The starting design is a 72-residue minibinder that lays two strands, two helices and a loop against a mostly helical surface of methenyltetrahydrofolate cyclohydrolase from Eubacteriales.

Target sequence: MNQQGGFPPCTAQACMEILAYYNIDPSGKNAVVIGRSLVIGKPVAMMLLQKNATVTICHTKTKDMPSVTRRAEILIVAAGKSGVVGAEYVSPGQTVLDVGINFNDEGKMTGDVDFSAVEPIVGAITPVPGGVGTVTTSVLMAHVAEAARRALER

Starting binder: HLRAKIHLVRAIFRGGNYYLQVRFEVGGRRYEILQPIDDITAAMIMSMSPDEMRDLRDLVRDAINDVIRELQ

Predicted starting complex, target first:
Amino acid sequence: MNQQGGFPPCTAQACMEILAYYNIDPSGKNAVVIGRSLVIGKPVAMMLLQKNATVTICHTKTKDMPSVTRRAEILIVAAGKSGVVGAEYVSPGQTVLDVGINFNDEGKMTGDVDFSAVEPIVGAITPVPGGVGTVTTSVLMAHVAEAARRALER
Amino acid sequence: HLRAKIHLVRAIFRGGNYYLQVRFEVGGRRYEILQPIDDITAAMIMSMSPDEMRDLRDLVRDAINDVIRELQ
């Protein structure tokens, strides 16, 4: 059964919507994506590339990852490990989107970025919760509307 | 203007994929949407409190009602 919806994954699209909302044009900028999953990392990287960013994808085999991530103007974090991206990974002026969703022993949602360490350094950062996930809901509603339109029209 | 009645909104895992399942009714006809979602989106929805789920259901209803208004 073909279950492709014709939209990019909600979370990847949410990242692009956040950049647009803050008037951050990826064209000509260095964008780094930490994570190479088929669900988030790769789709976001391709969407950034389609918007003419210079895109670098980091993963567990990347040597000296902080030196790569510090050069980014746009940093997308989808590493899948709570708080793994700390101050050494970032530079002043960066835009950081924390895509990670993790749950600690108390059941609380956490991101992949050490927010308290990173927030005072960078130019902008999305929190977890309350960041990318909020925009993901809006993107999901647009997808639901389109699916509903197709259902109502047949 | 016709309005949607929302019967169900939930994230499900089926056939190796995550979906947002929405069941709704318009003018006495019943509909079901299985909207593909990524695993991050699914995790977010599955972790929602009852209040957050109510808000999501309201957003779904509003999105569908907007479509209905456009089609009328």

Every structure here is predicted, and every effect on binding is computed from those models rather than measured.

At one end of the interface, the binder's loop residue Asp38 hydrogen bonds to target Cys10 and Thr11, with binder Ile40 and Thr41 alongside. In the middle, the binder's second helix crosses target Met141. At the other end, binder Phe24, Val26, Tyr31 and Leu71 gather around target Leu152, and binder Glu70 forms a salt bridge with target Arg149. Each step substitutes binder residues in the best design so far and is compared with that design.

The first step is Ala63 to Pro, and the binder's predicted hold on the target is weaker. Alanine, in the second helix, only grazes target Met141 and Ala145, whereas proline presses against both. Binder Ile64 and Val67 gain contacts, while Val26 and Leu59 lose theirs. Proline cannot donate a backbone hydrogen bond, so helix distortion may outweigh the closer fit. Ala63 stays.

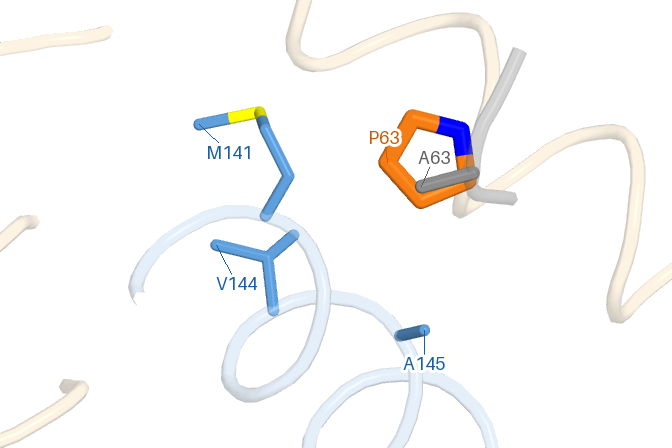
Ala63 to Pro, with the old side chain in gray, the new one in orange, and target Met141, Val144 and Ala145 in blue. Throughout, dashed lines are the polar contacts of just the one model drawn; the text follows the consensus of the predictions, so the two can differ.

With Leu59 to Trp, in the same helix, modelled binding parallels the best design so far. Tryptophan keeps leucine's contact with target Met141 and also reaches Thr137. Extra bulk alone appears to buy little here, and it is not kept.

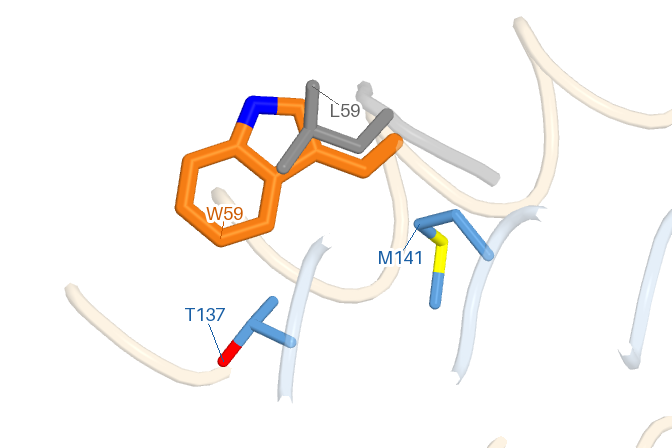
Leu59 to Trp beside target Thr137 and Met141.

The short version for Phe24 to Leu plus Leu71 to Met: no real change is expected. On the second strand, Leu24 gives up phenylalanine's contact with target Leu152. On the second helix, Met71 meets target Leu152 and Glu153 just as leucine does, and binder Ile64 picks up target Val144. Neither substitution is carried forward.

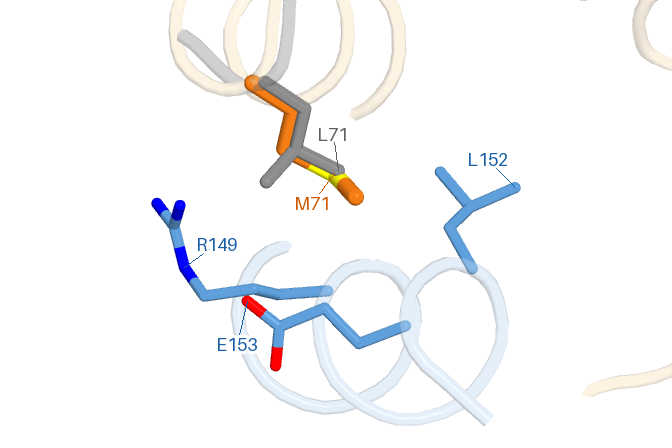
Leu71 to Met with target Arg149, Leu152 and Glu153.

Next is Pro36 to Trp, on the third strand, and the computed verdict is a gain. Proline only brushes target Gln3 and Gly5, while tryptophan rests on target Pro9 and Val39. Its broad ring plausibly helps by covering this nonpolar patch, which binder Asp38 also touches. Trp36 is carried forward.

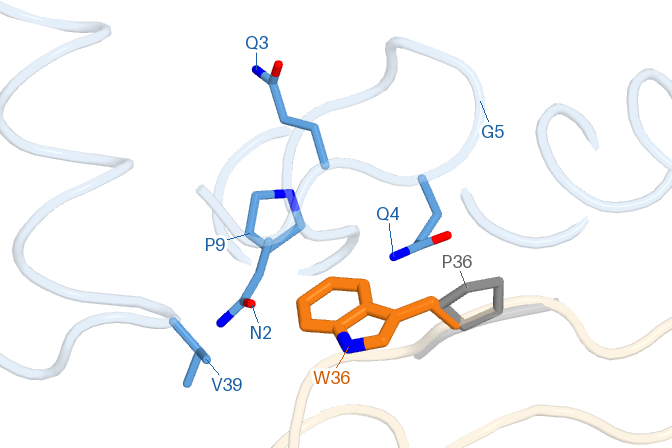
Pro36 to Trp with target Asn2 through Gly5, Pro9 and Val39.

Carrying Tyr31 to Phe, the binder forms a predicted interaction that about matches the best design so far. Either ring on the third strand lies against target Ala151 and Leu152, which suggests that the hydroxyl contributes little. Tyr31 remains.

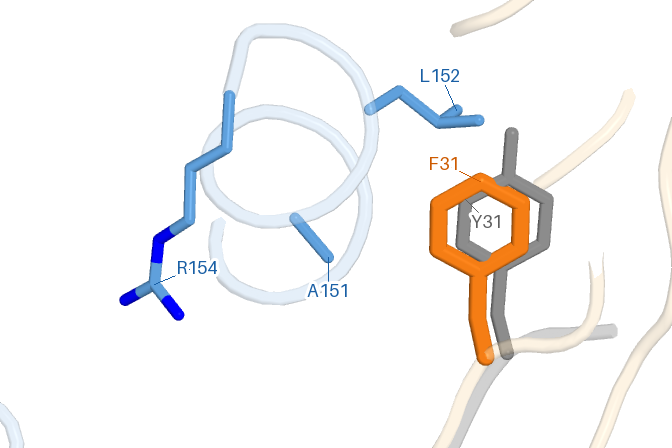
Tyr31 to Phe near target Ala151, Leu152 and Arg154.

For Leu71 to Phe, the computed binding call is essentially unchanged. The ring keeps leucine's contacts with target Leu152 and Glu153 and adds Arg149, but binder Val26 loses its contact with target Leu152. These effects may offset each other, and Leu71 stays.

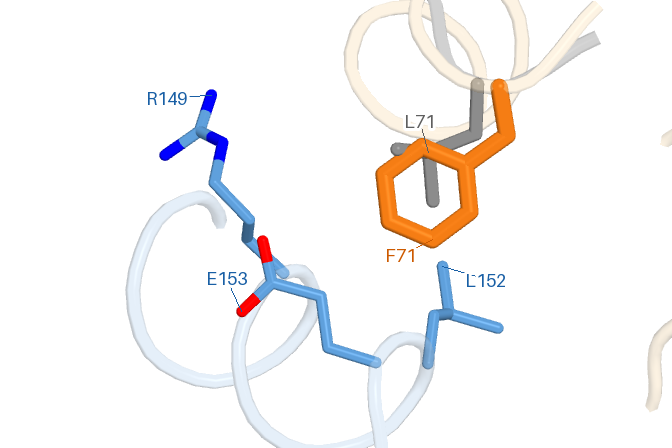
Leu71 to Phe with target Arg149, Leu152 and Glu153.

In the variant combining Trp36 to Val and Ile40 to Ser, the binder's modelled hold is weaker. Valine fails to keep tryptophan's contacts with target Pro9 and Val39. In the first helix, binder Ile40 nestles against the target's Thr11, Ile40 and Ile101, which serine merely skims. Both substitutions remove nonpolar surface, but this step cannot apportion the loss between them. Both are discarded.

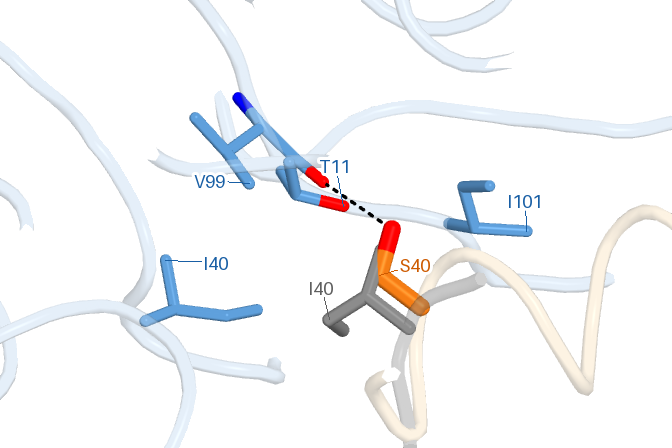
Binder Ile40 to Ser among target Thr11, Ile40, Val99 and Ile101.

With Phe24 to Leu and Arg29 to Tyr together, predicted binding is on a par with the best design so far. Leu24 again lets go of target Leu152, as does binder Val26, while binder Ile64 gains target Val144. On the third strand, Arg29 has only a glancing contact with target Arg154, and tyrosine finds no lasting partner. The pair is dropped.

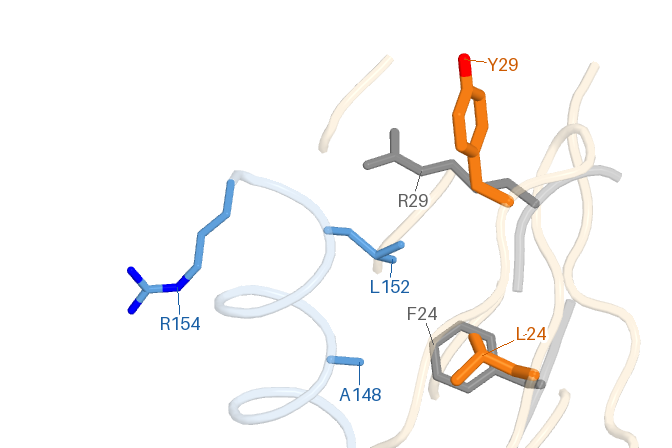
Phe24 to Leu and Arg29 to Tyr with target Ala148, Leu152 and Arg154.

For Trp36 to Asn, the short answer is that worse binding is expected. The small polar side chain loses target Pro9 and Val39, and binder Ile40 comes away from target Thr11. This supports the idea that the patch favors a large nonpolar surface, and Trp36 stays.

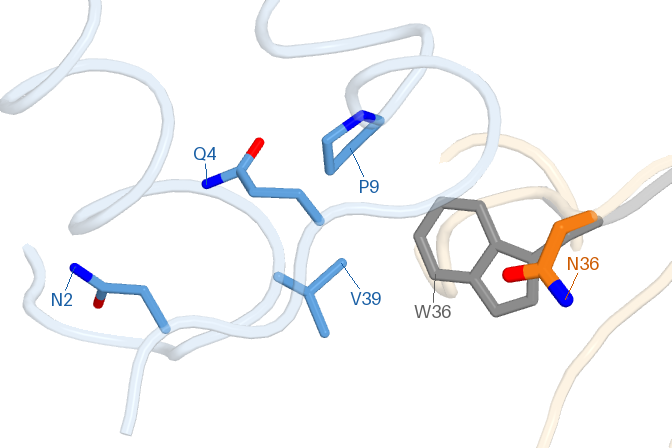
Trp36 to Asn with target Asn2, Gln4, Pro9 and Val39.

Then comes Asp38 to Tyr, and the predicted verdict is a large loss. Aspartate tucks against target Pro9, Val39 and Ile40, hydrogen bonding to the backbone of Cys10 and Thr11 and to the Thr11 side chain. Tyrosine still touches target Pro9 and Val39, but trades that network for a hydrogen bond to the Val39 backbone. The neighbors suffer too: binder Trp36 loses target Val39, and binder Thr41 loses its bond to target Thr11. A compact carboxylate is well suited to accepting hydrogen bonds from backbone amides, and a bulky phenol probably cannot fit the same site. Asp38 is retained.

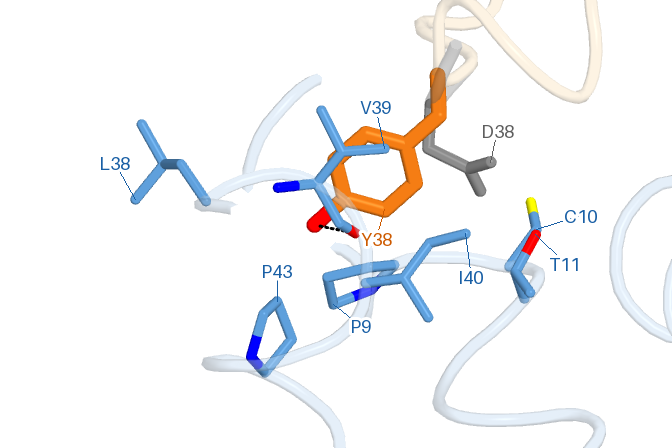
Asp38 to Tyr with target residues including Pro9, Cys10, Thr11, Val39 and Ile40.

With Ile33 to Phe on its third strand, the binder forms a modelled interaction about as strong as that of the best design so far. Phenylalanine keeps isoleucine's contacts with target Ala147 and Ala148 and extends to Val144. This nonpolar surface seems to accept either side chain, and Ile33 remains.

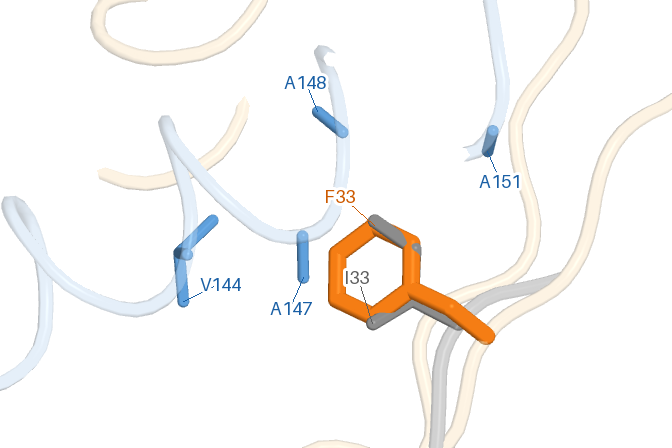
Ile33 to Phe against target Val144, Ala147, Ala148 and Ala151.

For Leu59 to Arg, the predicted binding call is an improvement on the best design so far. Arginine preserves the contact with target Met141 and adds a hydrogen bond to target Ser138. Its long aliphatic stem can stand in for leucine while its tip reaches a polar partner. Since tryptophan made no clear difference here, the hydrogen bond is a likelier explanation than size. Arg59 joins Trp36 in the design.

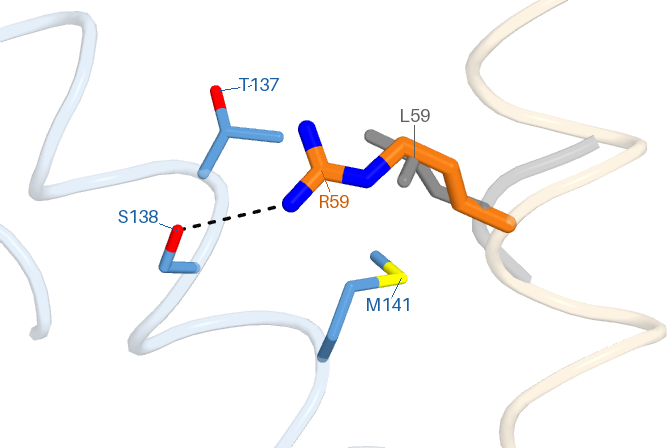
Leu59 to Arg with target Thr137, Ser138 and Met141.

In the Trp36 to Pro variant, which restores the starting residue, the computed hold is weaker. Tryptophan at this stage contacts target Gln3, Pro9 and Val39, whereas proline scarcely reaches target Gln4. The ring appears to matter with Arg59 present too, and it is kept.

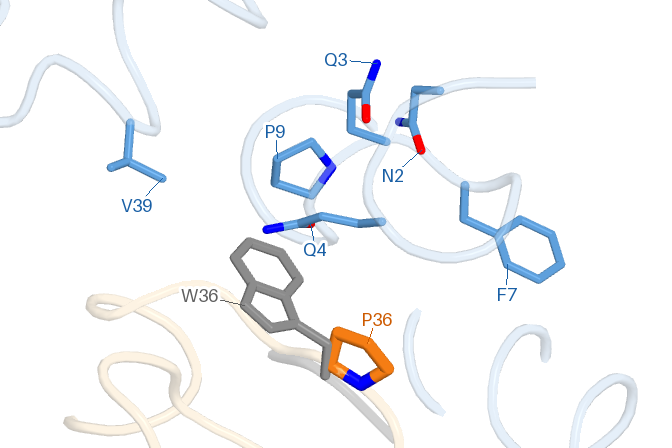
Trp36 to Pro with target Asn2, Gln3, Gln4, Phe7, Pro9 and Val39.

The Phe24 to Tyr variant's predicted binding runs level with the best design so far. Phenylalanine's contact with target Leu152 gives way to light touches on Ala148, Ala151 and Leu152, while binder Ile64 gains contact with target Ala148. Together with the leucine variants, this suggests a tolerant position. Phe24 stays.

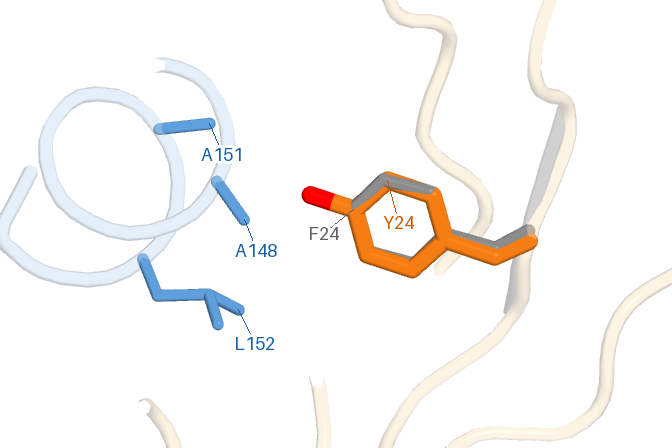
Phe24 to Tyr near target Ala148, Ala151 and Leu152.

The upshot for Glu70 to Tyr: binding is expected to stay about the same. The salt bridge from the second helix to target Arg149 disappears, and tyrosine makes no stable contact in its place. The contacts do not explain why this costs so little. Tyrosine is not adopted.

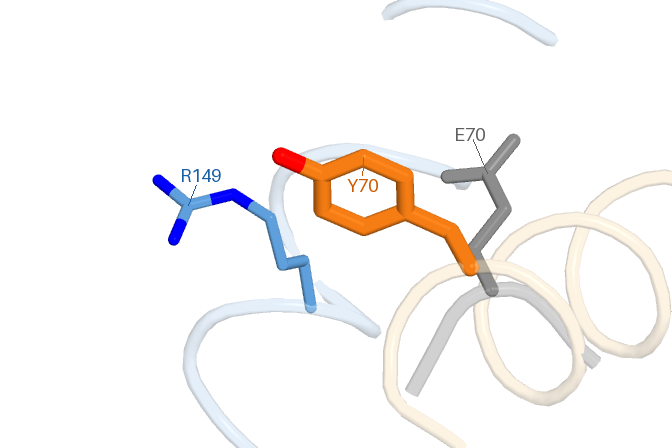
Glu70 to Tyr with target Arg149.

For Glu70 to Gln, the computed verdict is neutral. A hydrogen bond to target Arg149 replaces the salt bridge, while target Thr137 gains a contact from binder Met44 and a hydrogen bond from binder Arg59. Both variants at position 70 suggest that its charge is dispensable, though Glu70 stays.

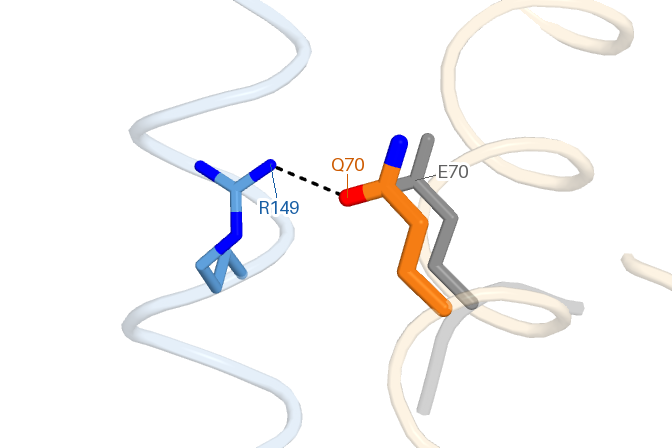
Glu70 to Gln with target Arg149.

Carrying Met48 to Tyr and Leu56 to Tyr, the binder is predicted to form a stronger interaction than the best design so far. Met48, in a loop, has no consistent target contact, but Tyr48 leans on target Thr137 and hydrogen bonds to it. Leu56, in the second helix, only skirts target Thr137 and Met141, while Tyr56 settles against both and bonds to the Thr137 backbone. Binder Ile37 and Thr41 also gain contact with target Leu140, and Thr41 swaps its packing against target Thr136 for a hydrogen bond. A ring tipped with a hydroxyl plausibly suits this partly polar surface, although neither tyrosine is tested alone. Both are kept.

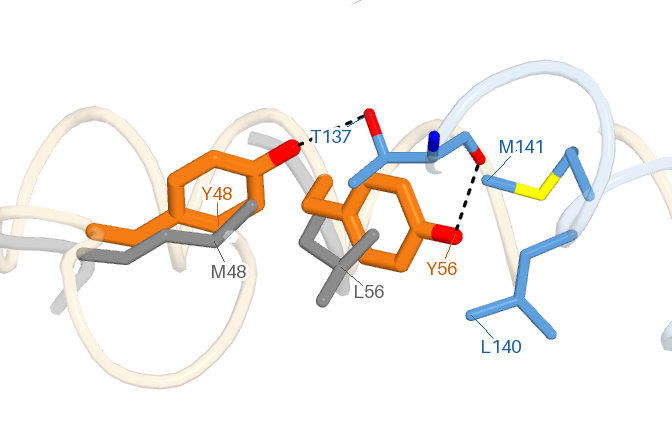
Met48 to Tyr and Leu56 to Tyr with target Thr137, Leu140 and Met141.

That makes the overall best design the one with Trp36, Tyr48, Tyr56 and Arg59. It is predicted to bind far better than the start, and its interface is modelled with confidence.

Final binder: HLRAKIHLVRAIFRGGNYYLQVRFEVGGRRYEILQWIDDITAAMIMSYSPDEMRDYRDRVRDAINDVIRELQ

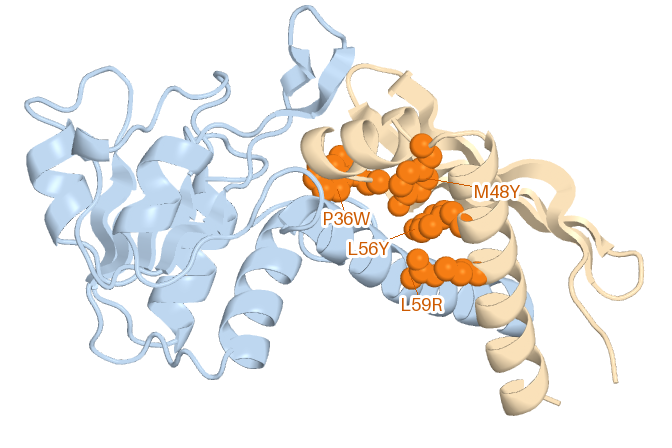
The whole final complex, with the target in pale blue, the binder in pale orange and the side chains that differ from the start as orange spheres.

Against this target, the predictions favor a compact polar anchor surrounded by nonpolar contacts. Binder Asp38 supplies the hydrogen bonds to target Cys10 and Thr11, and a large aromatic at binder position 36 covers target Pro9 and Val39. A hydrophobic residue at binder position 40 looks worth keeping, though it is only changed as part of a pair. Along target Thr137, Ser138 and Met141, the models prefer side chains that can both pack and hydrogen bond: arginine at binder position 59, and tyrosines at 48 and 56 taken together.

Around target Ala147 to Glu153, the substitutions tried at binder positions 24, 31, 33, 70 and 71 make little predicted difference, even when they add contacts. What the predictions disfavor in the binder is proline at 63 within the second helix, a small residue at 36 and, most of all, a bulky ring in place of Asp38.